# Substitutions in a minibinder against a HAMP domain-containing protein

The target is a bacterial HAMP domain-containing protein, or possibly one domain of it.

Target sequence: GGQARVEGVAGTWKDLTDNVNSMASGLTAQVRDIAKVATAVANGDLGQKITVDVRGEILELKNTINKMVDNLNTFSGEVT

Starting binder sequence: EKRIRRLIQKIVKIVRKIERLLDELEAAPDDPRKQPPLLKLIPSAIRELIKVVKEFNAVIARARRRRRR

Predicted structure:
Amino acid sequence: GGQARVEGVAGTWKDLTDNVNSMASGLTAQVRDIAKVATAVANGDLGQKITVDVRGEILELKNTINKMVDNLNTFSGEVT
Amino acid sequence: EKRIRRLIQKIVKIVRKIERLLDELEAAPDDPRKQPPLLKLIPSAIRELIKVVKEFNAVIARARRRRRR
């Protein structure tokens, strides 16, 4: 099922745990951008997409949220 | 419907949690007592968000199938 064994994901975050500077300089900004788009969607703003270049589990989050935006835009157009 | 609304509220809650954790990390970048717990909590919250957004997508996909008939 889900990420019961998160070896790949744990490895990515473990690398950043061992290198705090990378976490502070890059990953935080990526996650904030994704959170901003997710918040916009929750407030009904379907015009924003996540465009930042990301990898690993953050890429999965990006793709999942962008799919949510696409689904809602299509669904909203059908009921309007 | 109420299910979609509940999932959106849950997404907002998790996003706000992630933002708080990121704010704490940025506020104390040199604090070795706070960084290790935050580096565990942030990935856990991200995984939770992915799970909820995937559930949301499944609900929307089901609704779209019903409307395409």

Every structure and outcome described here is a model's prediction, not a laboratory measurement.

## E19T and F56W

Next to the starting design, which is the first parent, the E19T/F56W variant is predicted to bind worse. In the parent, binder Glu19 rests on target Ala35, and binder Phe56 on target Met68 and Leu72. The variant cannot be placed reliably on the target, so its contacts offer no explanation. Both substitutions are dropped.

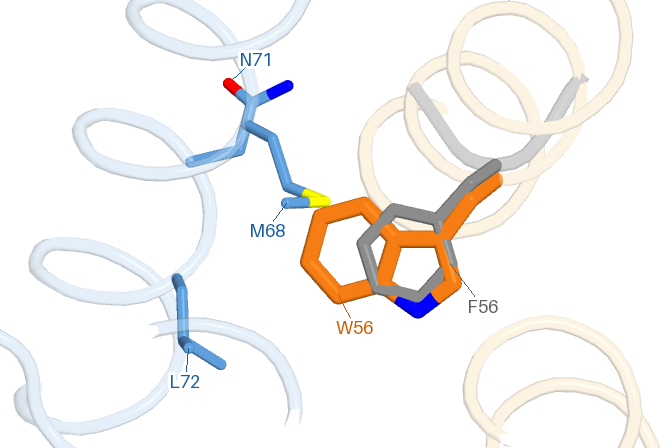
F56W is shown with the old side chain in gray, the new one in orange, and target Met68, Asn71 and Leu72 in blue. Here and below, any dashes link polar atoms that lie close in one sampled model; the text counts only contacts that most of the models share.

## N57M

With N57M, predicted binding is greatly diminished. Binder Asn57 hydrogen-bonds to the backbone of target Thr64 and lies against target Lys67 and Met68. The variant's binding geometry is uncertain, but methionine's side chain cannot donate that hydrogen bond, which may explain the loss. Asn57 stays.

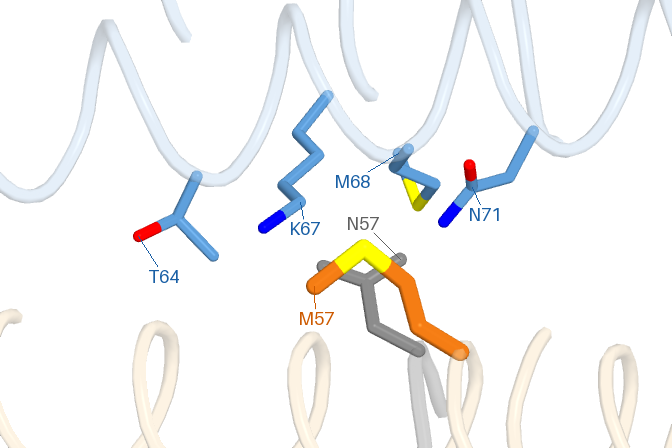
N57M is shown with target Thr64, Lys67, Met68 and Asn71.

## P43Y

The P43Y variant's computed affinity appears higher than the parent's. Binder Pro43 touches target Trp13, whereas Tyr43 reaches target Leu27, and binder Ile46 gains contact with target Leu61. The aromatic ring probably covers this hydrophobic surface better, and removing a proline may also steady the binder's second helix. This variant becomes the parent.

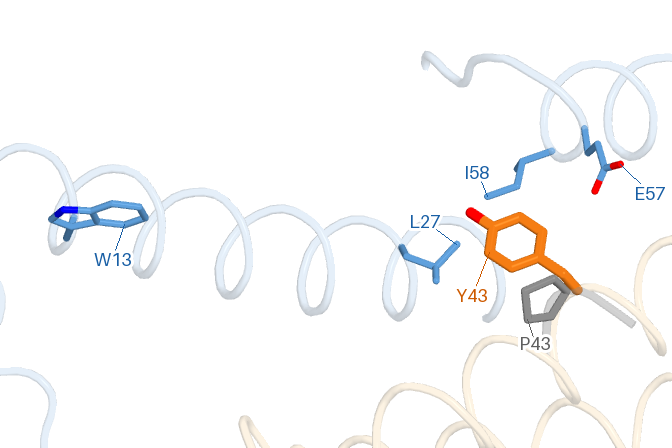
P43Y is shown with target Trp13, Leu27, Glu57 and Ile58.

## Q35M and R67V

Next to the parent, the Q35M/R67V variant is expected to bind about equally well. Binder Met35 meets target Val20, where Gln35 has no consistent partner. Binder position 67 trades target Phe75 for Glu78 and Val79. Binder Leu25 and Tyr43 also pick up target Ala24 and Glu57, respectively. The added contacts bring no evident benefit, and the parent stands.

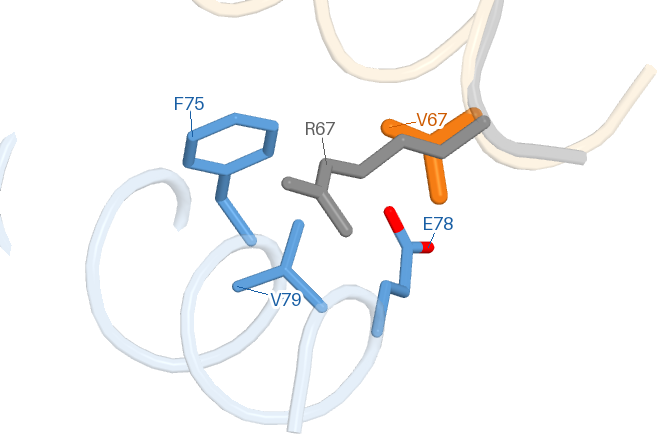
R67V is shown with target Phe75, Glu78 and Val79.

## E19R and N57Q

With E19R and N57Q, modelled binding falls sharply. Binder Glu19 normally touches target Ala35, while binder Asn57 hydrogen-bonds to target Asn71 and the Thr64 backbone. No dependable arrangement emerges for the variant. Glutamine may be too long to reproduce those bonds, consistent with N57M, but Arg19 could also contribute. Neither is kept.

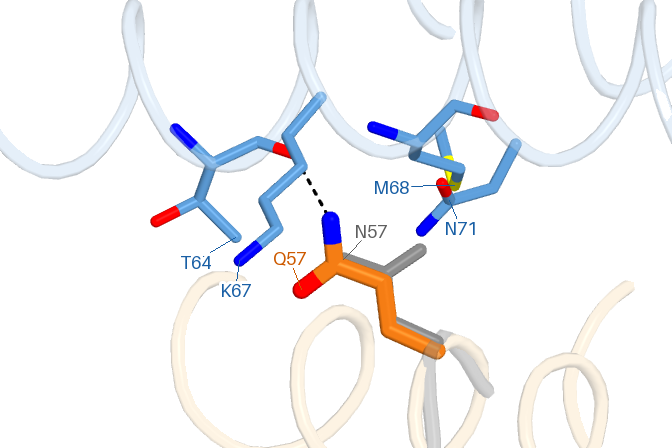
N57Q is shown beside target Thr64, Lys67, Met68 and Asn71.

## F56L

The F56L variant's predicted affinity seems about the same as the parent's. Binder Leu56 keeps phenylalanine's contact with target Met68 but not Leu72. Elsewhere, binder Ile4 meets target Phe75, binder Gln35 meets target Val20, and binder Asn57 hydrogen-bonds to the target's Met68 backbone. A smaller hydrophobic side chain apparently suffices, but the parent retains Phe56.

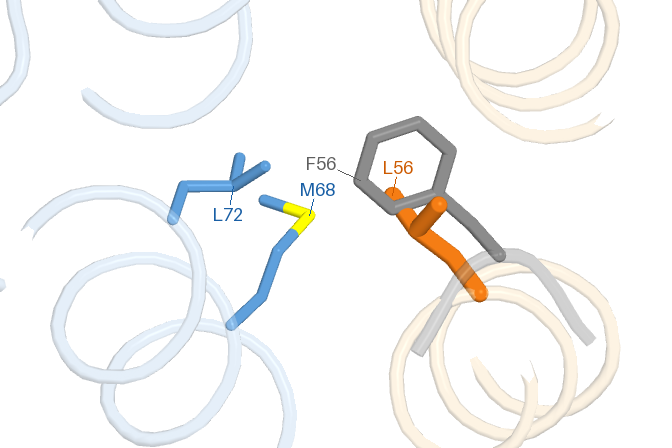
F56L is shown with target Met68 and Leu72.

## P29E and R64I

Compared with the parent, the P29E/R64I variant is predicted to bind better. Binder position 29 lies in a loop, with no lasting target contact as either residue. Binder Arg64 hydrogen-bonds to target Asn71, forms a salt bridge with target Glu78, and leans on target Thr74 and Phe75. Ile64 gives up the polar bonds and sits against target Asn71, Thr74 and Phe75.

Binder Tyr43 also gains target Glu57, while binder Asn57 loses its bond to target Asn71. A compact hydrophobic side chain plausibly suits the Phe75 patch, although the loop change could help indirectly. Both substitutions are carried forward.

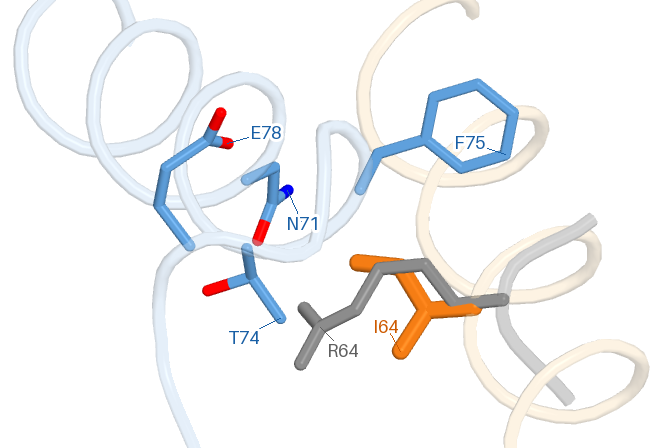
R64I is shown with target Asn71, Thr74, Phe75 and Glu78.

## I50T and R67L

With I50T and R67L, predicted binding is enhanced. Binder Ile50 touches target Glu60 and Leu61, while Thr50 touches only Glu60. Binder Leu67 keeps arginine's contact with target Phe75 and adds Glu78. A small polar residue may sit more comfortably beside the charged Glu60, and leucine may better match the aromatic ring. Their contributions are not separated, and both enter the parent.

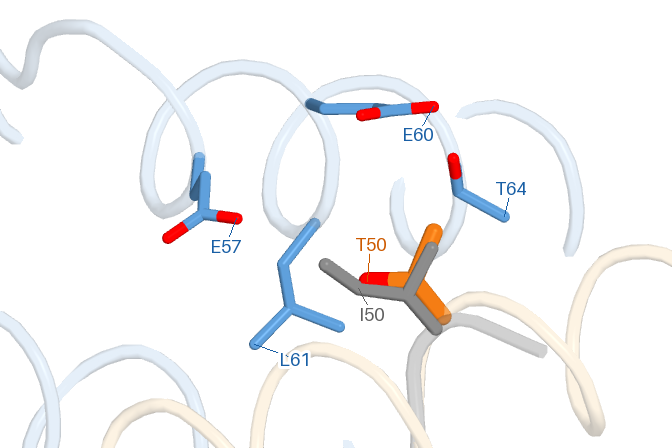
I50T is shown with target Glu57, Glu60, Leu61 and Thr64.

## V15S

The V15S variant's computed affinity is far lower than the parent's. Val15, in the binder's first helix, fits against target Ala35, whereas Ser15 only grazes target Ala35, Ala38 and Thr39. Serine is probably too small and polar to cover this patch. A new contact between binder Ile46 and target Val31 does not compensate, and Val15 stays.

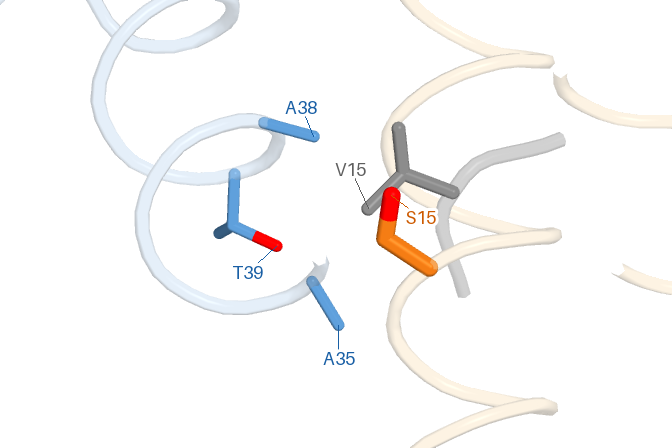
V15S is shown with target Ala35, Ala38 and Thr39.

## Y43W and T50I

Next to the parent, the Y43W/T50I variant is expected to bind worse. Binder Trp43 touches target Leu27, Glu57 and Ile58, just as tyrosine does. Binder Ile50 regains target Leu61, while binder Ile46 shifts from that residue to target Ile58. The extra bulk may disturb neighbouring packing, but either substitution could be responsible. Both are discarded.

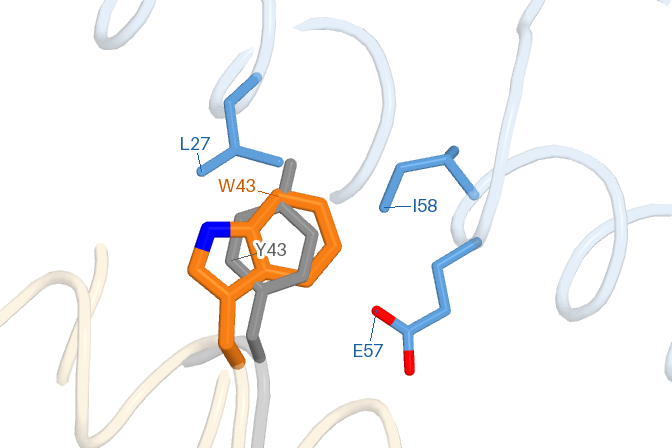
Y43W is shown with target Leu27, Glu57 and Ile58.

## E19S and L22M

With E19S and L22M, modelled binding is much diminished. Binder Ser19 only brushes target Arg32 and Ala35, where Glu19 rests on Ala35. Binder Met22 keeps leucine's contacts with target Thr28 and Val31 but exchanges Arg32 for Leu27. Binder Ile11 also loses target Met68, so the first helix may sit less snugly. The parent is unchanged.

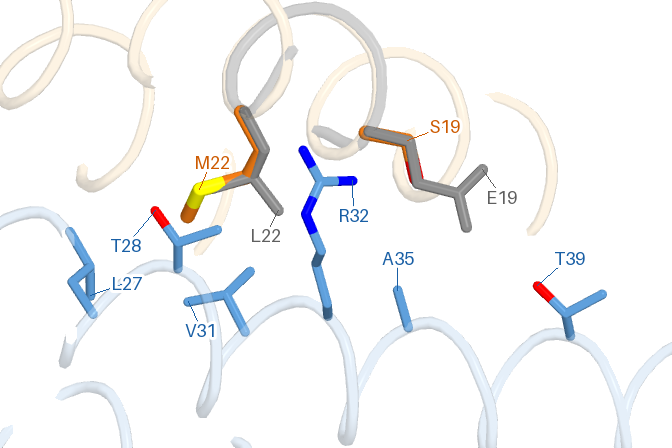
L22M and E19S are shown with target Leu27, Thr28, Val31, Arg32 and Ala35.

## V15S and I60L

The V15S/I60L variant's predicted affinity is far below the parent's. Binder Ser15 still reaches target Ala35 this time, and binder Leu60 keeps isoleucine's partners, target Asn71 and Leu72. These contacts explain little, although binder Ile11 separates from target Met68. Since V15S alone is very costly, it could account for the result. Neither substitution is retained.

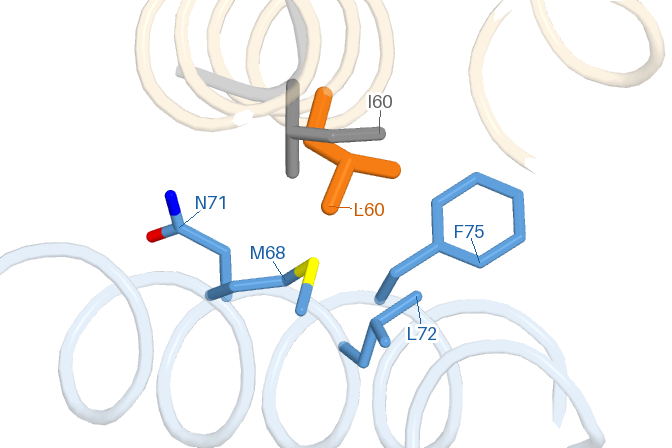
I60L is shown with target Met68, Asn71, Leu72 and Phe75.

## I60L and A61E

Relative to the parent, the I60L/A61E variant is predicted to bind worse. Binder Leu60 again touches target Asn71 and Leu72. Binder Ala61 has no regular partner, whereas Glu61 forms a salt bridge with target Lys67 and a hydrogen bond with target Asn71. Binder Asn57 also bonds to Asn71, while binder Ile11 loses target Met68. The new polar bonds may not repay the cost of shedding water, or leucine may fit less well. The pair is dropped.

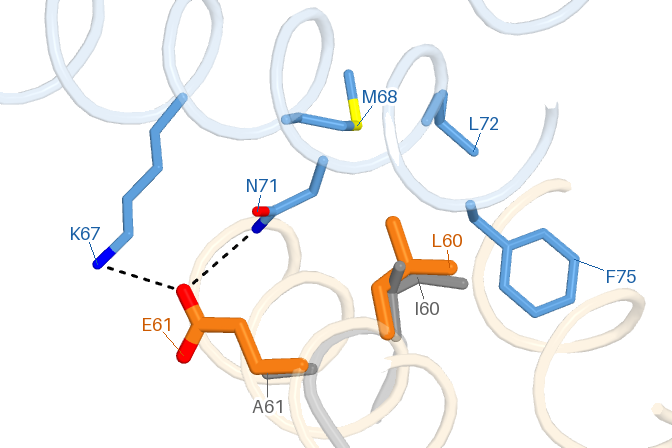
I60L and A61E are shown with target Lys67, Met68, Asn71, Leu72 and Phe75.

## I60R

With I60R, computed binding drops steeply. Binder Ile60 nestles against target Asn71 and Leu72. Arg60 hydrogen-bonds to the Asn71 backbone and touches target Leu72 and Phe75, but binder Ile11, Asn57 and Ala63 lose target Met68, Lys67 and Phe75, respectively. A long, charged side chain probably disrupts this largely hydrophobic patch. Ile60 stays.

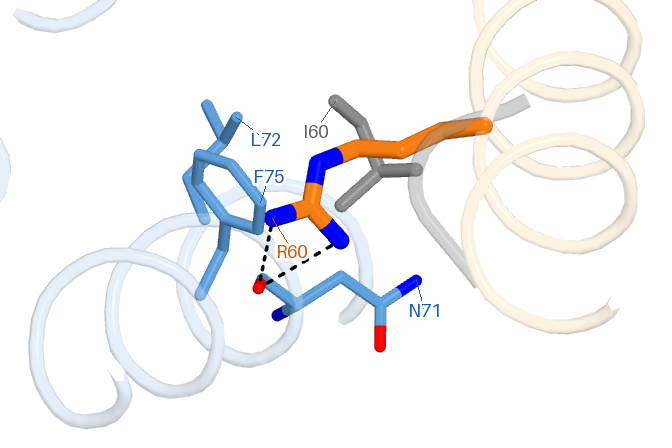
I60R is shown with target Asn71, Leu72 and Phe75.

## Q35S

The Q35S variant's predicted affinity appears similar to the parent's. In the current parent, binder Gln35 touches target Val20 and hydrogen-bonds to target Asn21, while the shorter Ser35 scarcely reaches either. These interactions therefore seem to contribute little. With no gain from the change, Gln35 remains.

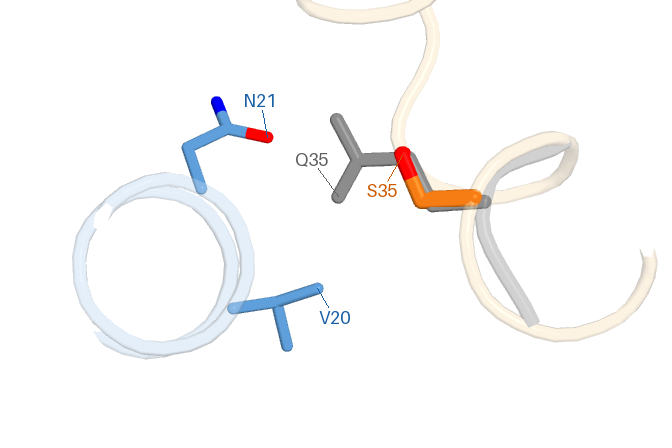
Q35S is shown with target Val20 and Asn21.

## D23S and Y43F

Next to the parent, the D23S/Y43F variant is expected to bind worse. Binder Ser23 cannot replace the salt bridge from Asp23 to target Arg32. Binder Phe43, lacking tyrosine's hydroxyl, keeps target Leu27 and Ile58 but loses Glu57, and binder Ile11 leaves target Met68. Either the missing charge or the missing hydroxyl could matter. Both substitutions are set aside.

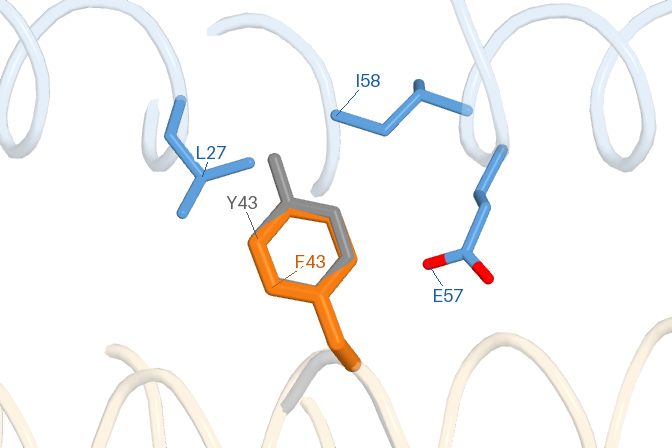
Y43F is shown with target Leu27, Glu57 and Ile58.

## E19Q and T50K

With E19Q and T50K, predicted binding is diminished. Binder Gln19 preserves the contact with target Ala35. Binder Lys50 forms a salt bridge with target Glu60, which Thr50 merely touches. However, binder Lys54 loses its own bridge to Glu60, and binder Tyr43 loses target Glu57. The new lysine may simply compete with the existing one. The parent stands.

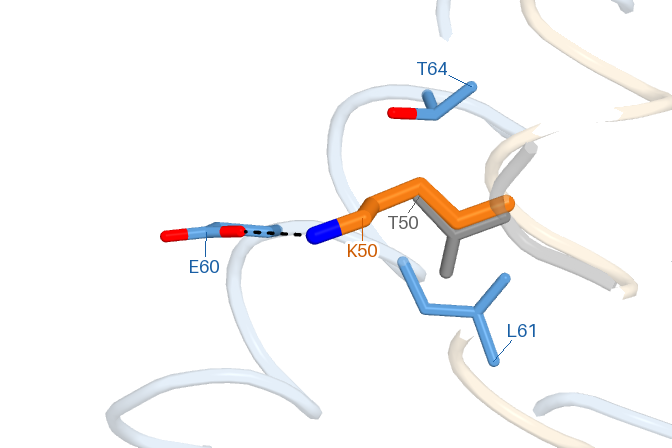
T50K is shown with target Glu60, Leu61 and Thr64.

## T50I and R68H

The T50I/R68H variant's computed affinity is lower than the parent's. Binder Ile50 adds target Leu61 to threonine's contact with Glu60. Binder His68 replaces arginine's salt bridge to target Glu78 with a hydrogen bond, while binder Leu67 and Ile11 lose target Glu78 and Met68, respectively. Weaker charge pairing is a plausible cause, though isoleucine's return may also count. Neither is kept.

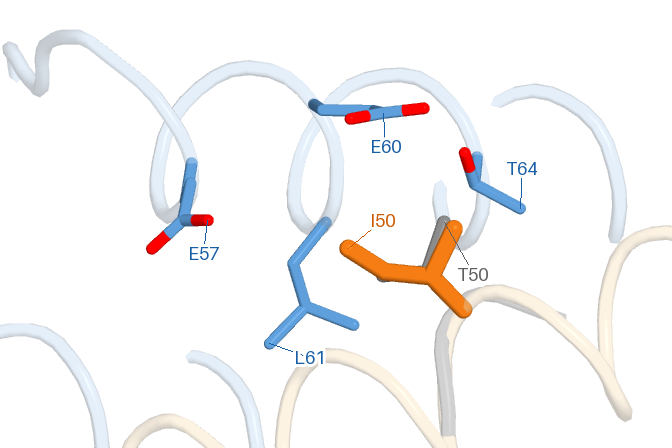
T50I is shown with target Glu57, Glu60, Leu61 and Thr64.

## E19Q

Next to the parent, the E19Q variant is predicted to bind about equally well. Binder Glu19 and Gln19 both lie against target Ala35, so the negative charge seems dispensable. This points to T50K as the likely cause of the loss in E19Q/T50K. The parent keeps Glu19.

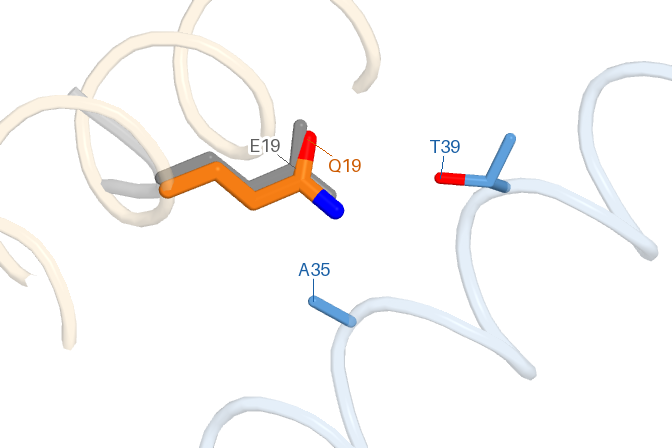
E19Q is shown with target Ala35 and Thr39.

## The design with P29E, P43Y, I50T, R64I and R67L

The best design overall carries these five substitutions. It is predicted to bind far better than the starting design, and its interface is modelled with confidence.

Final binder sequence: EKRIRRLIQKIVKIVRKIERLLDELEAAEDDPRKQPPLLKLIYSAIRELTKVVKEFNAVIARAIRRLRR

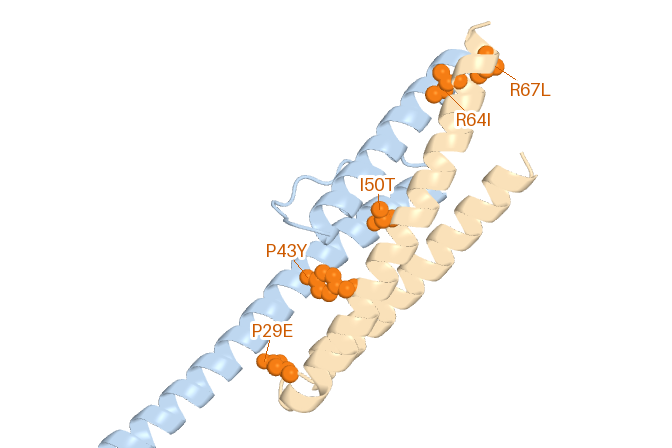
The whole complex is shown with the target in pale blue, the binder in pale orange, and the side chains that differ from the start as orange spheres.

## What the target wants from a binder

Along the binder's second helix, the predictions favor tyrosine at position 43, against target Leu27, Glu57 and Ile58, asparagine at 57 for the target's Thr64 backbone, and isoleucine at 60 beside target Leu72. On the first helix, they favor a small hydrophobic valine at 15, against target Ala35. Single substitutions support each of these preferences.

Paired substitutions give more tentative support to hydrophobic binder residues at 64 and 67 around target Phe75, threonine at 50 beside target Glu60, and leucine at 22 against target Thr28 and Val31. They also suggest preserving the salt bridges from binder Asp23, Lys54 and Arg68 to target Arg32, Glu60 and Glu78, respectively. The binder appears to tolerate glutamine at 19, serine at 35 and leucine at 56.

The predictions disfavor serine at binder position 15, methionine at 57, arginine at 60 and, probably, lysine at 50. They give little reason to add a hydrogen bond or salt bridge that displaces existing packing or charge pairs.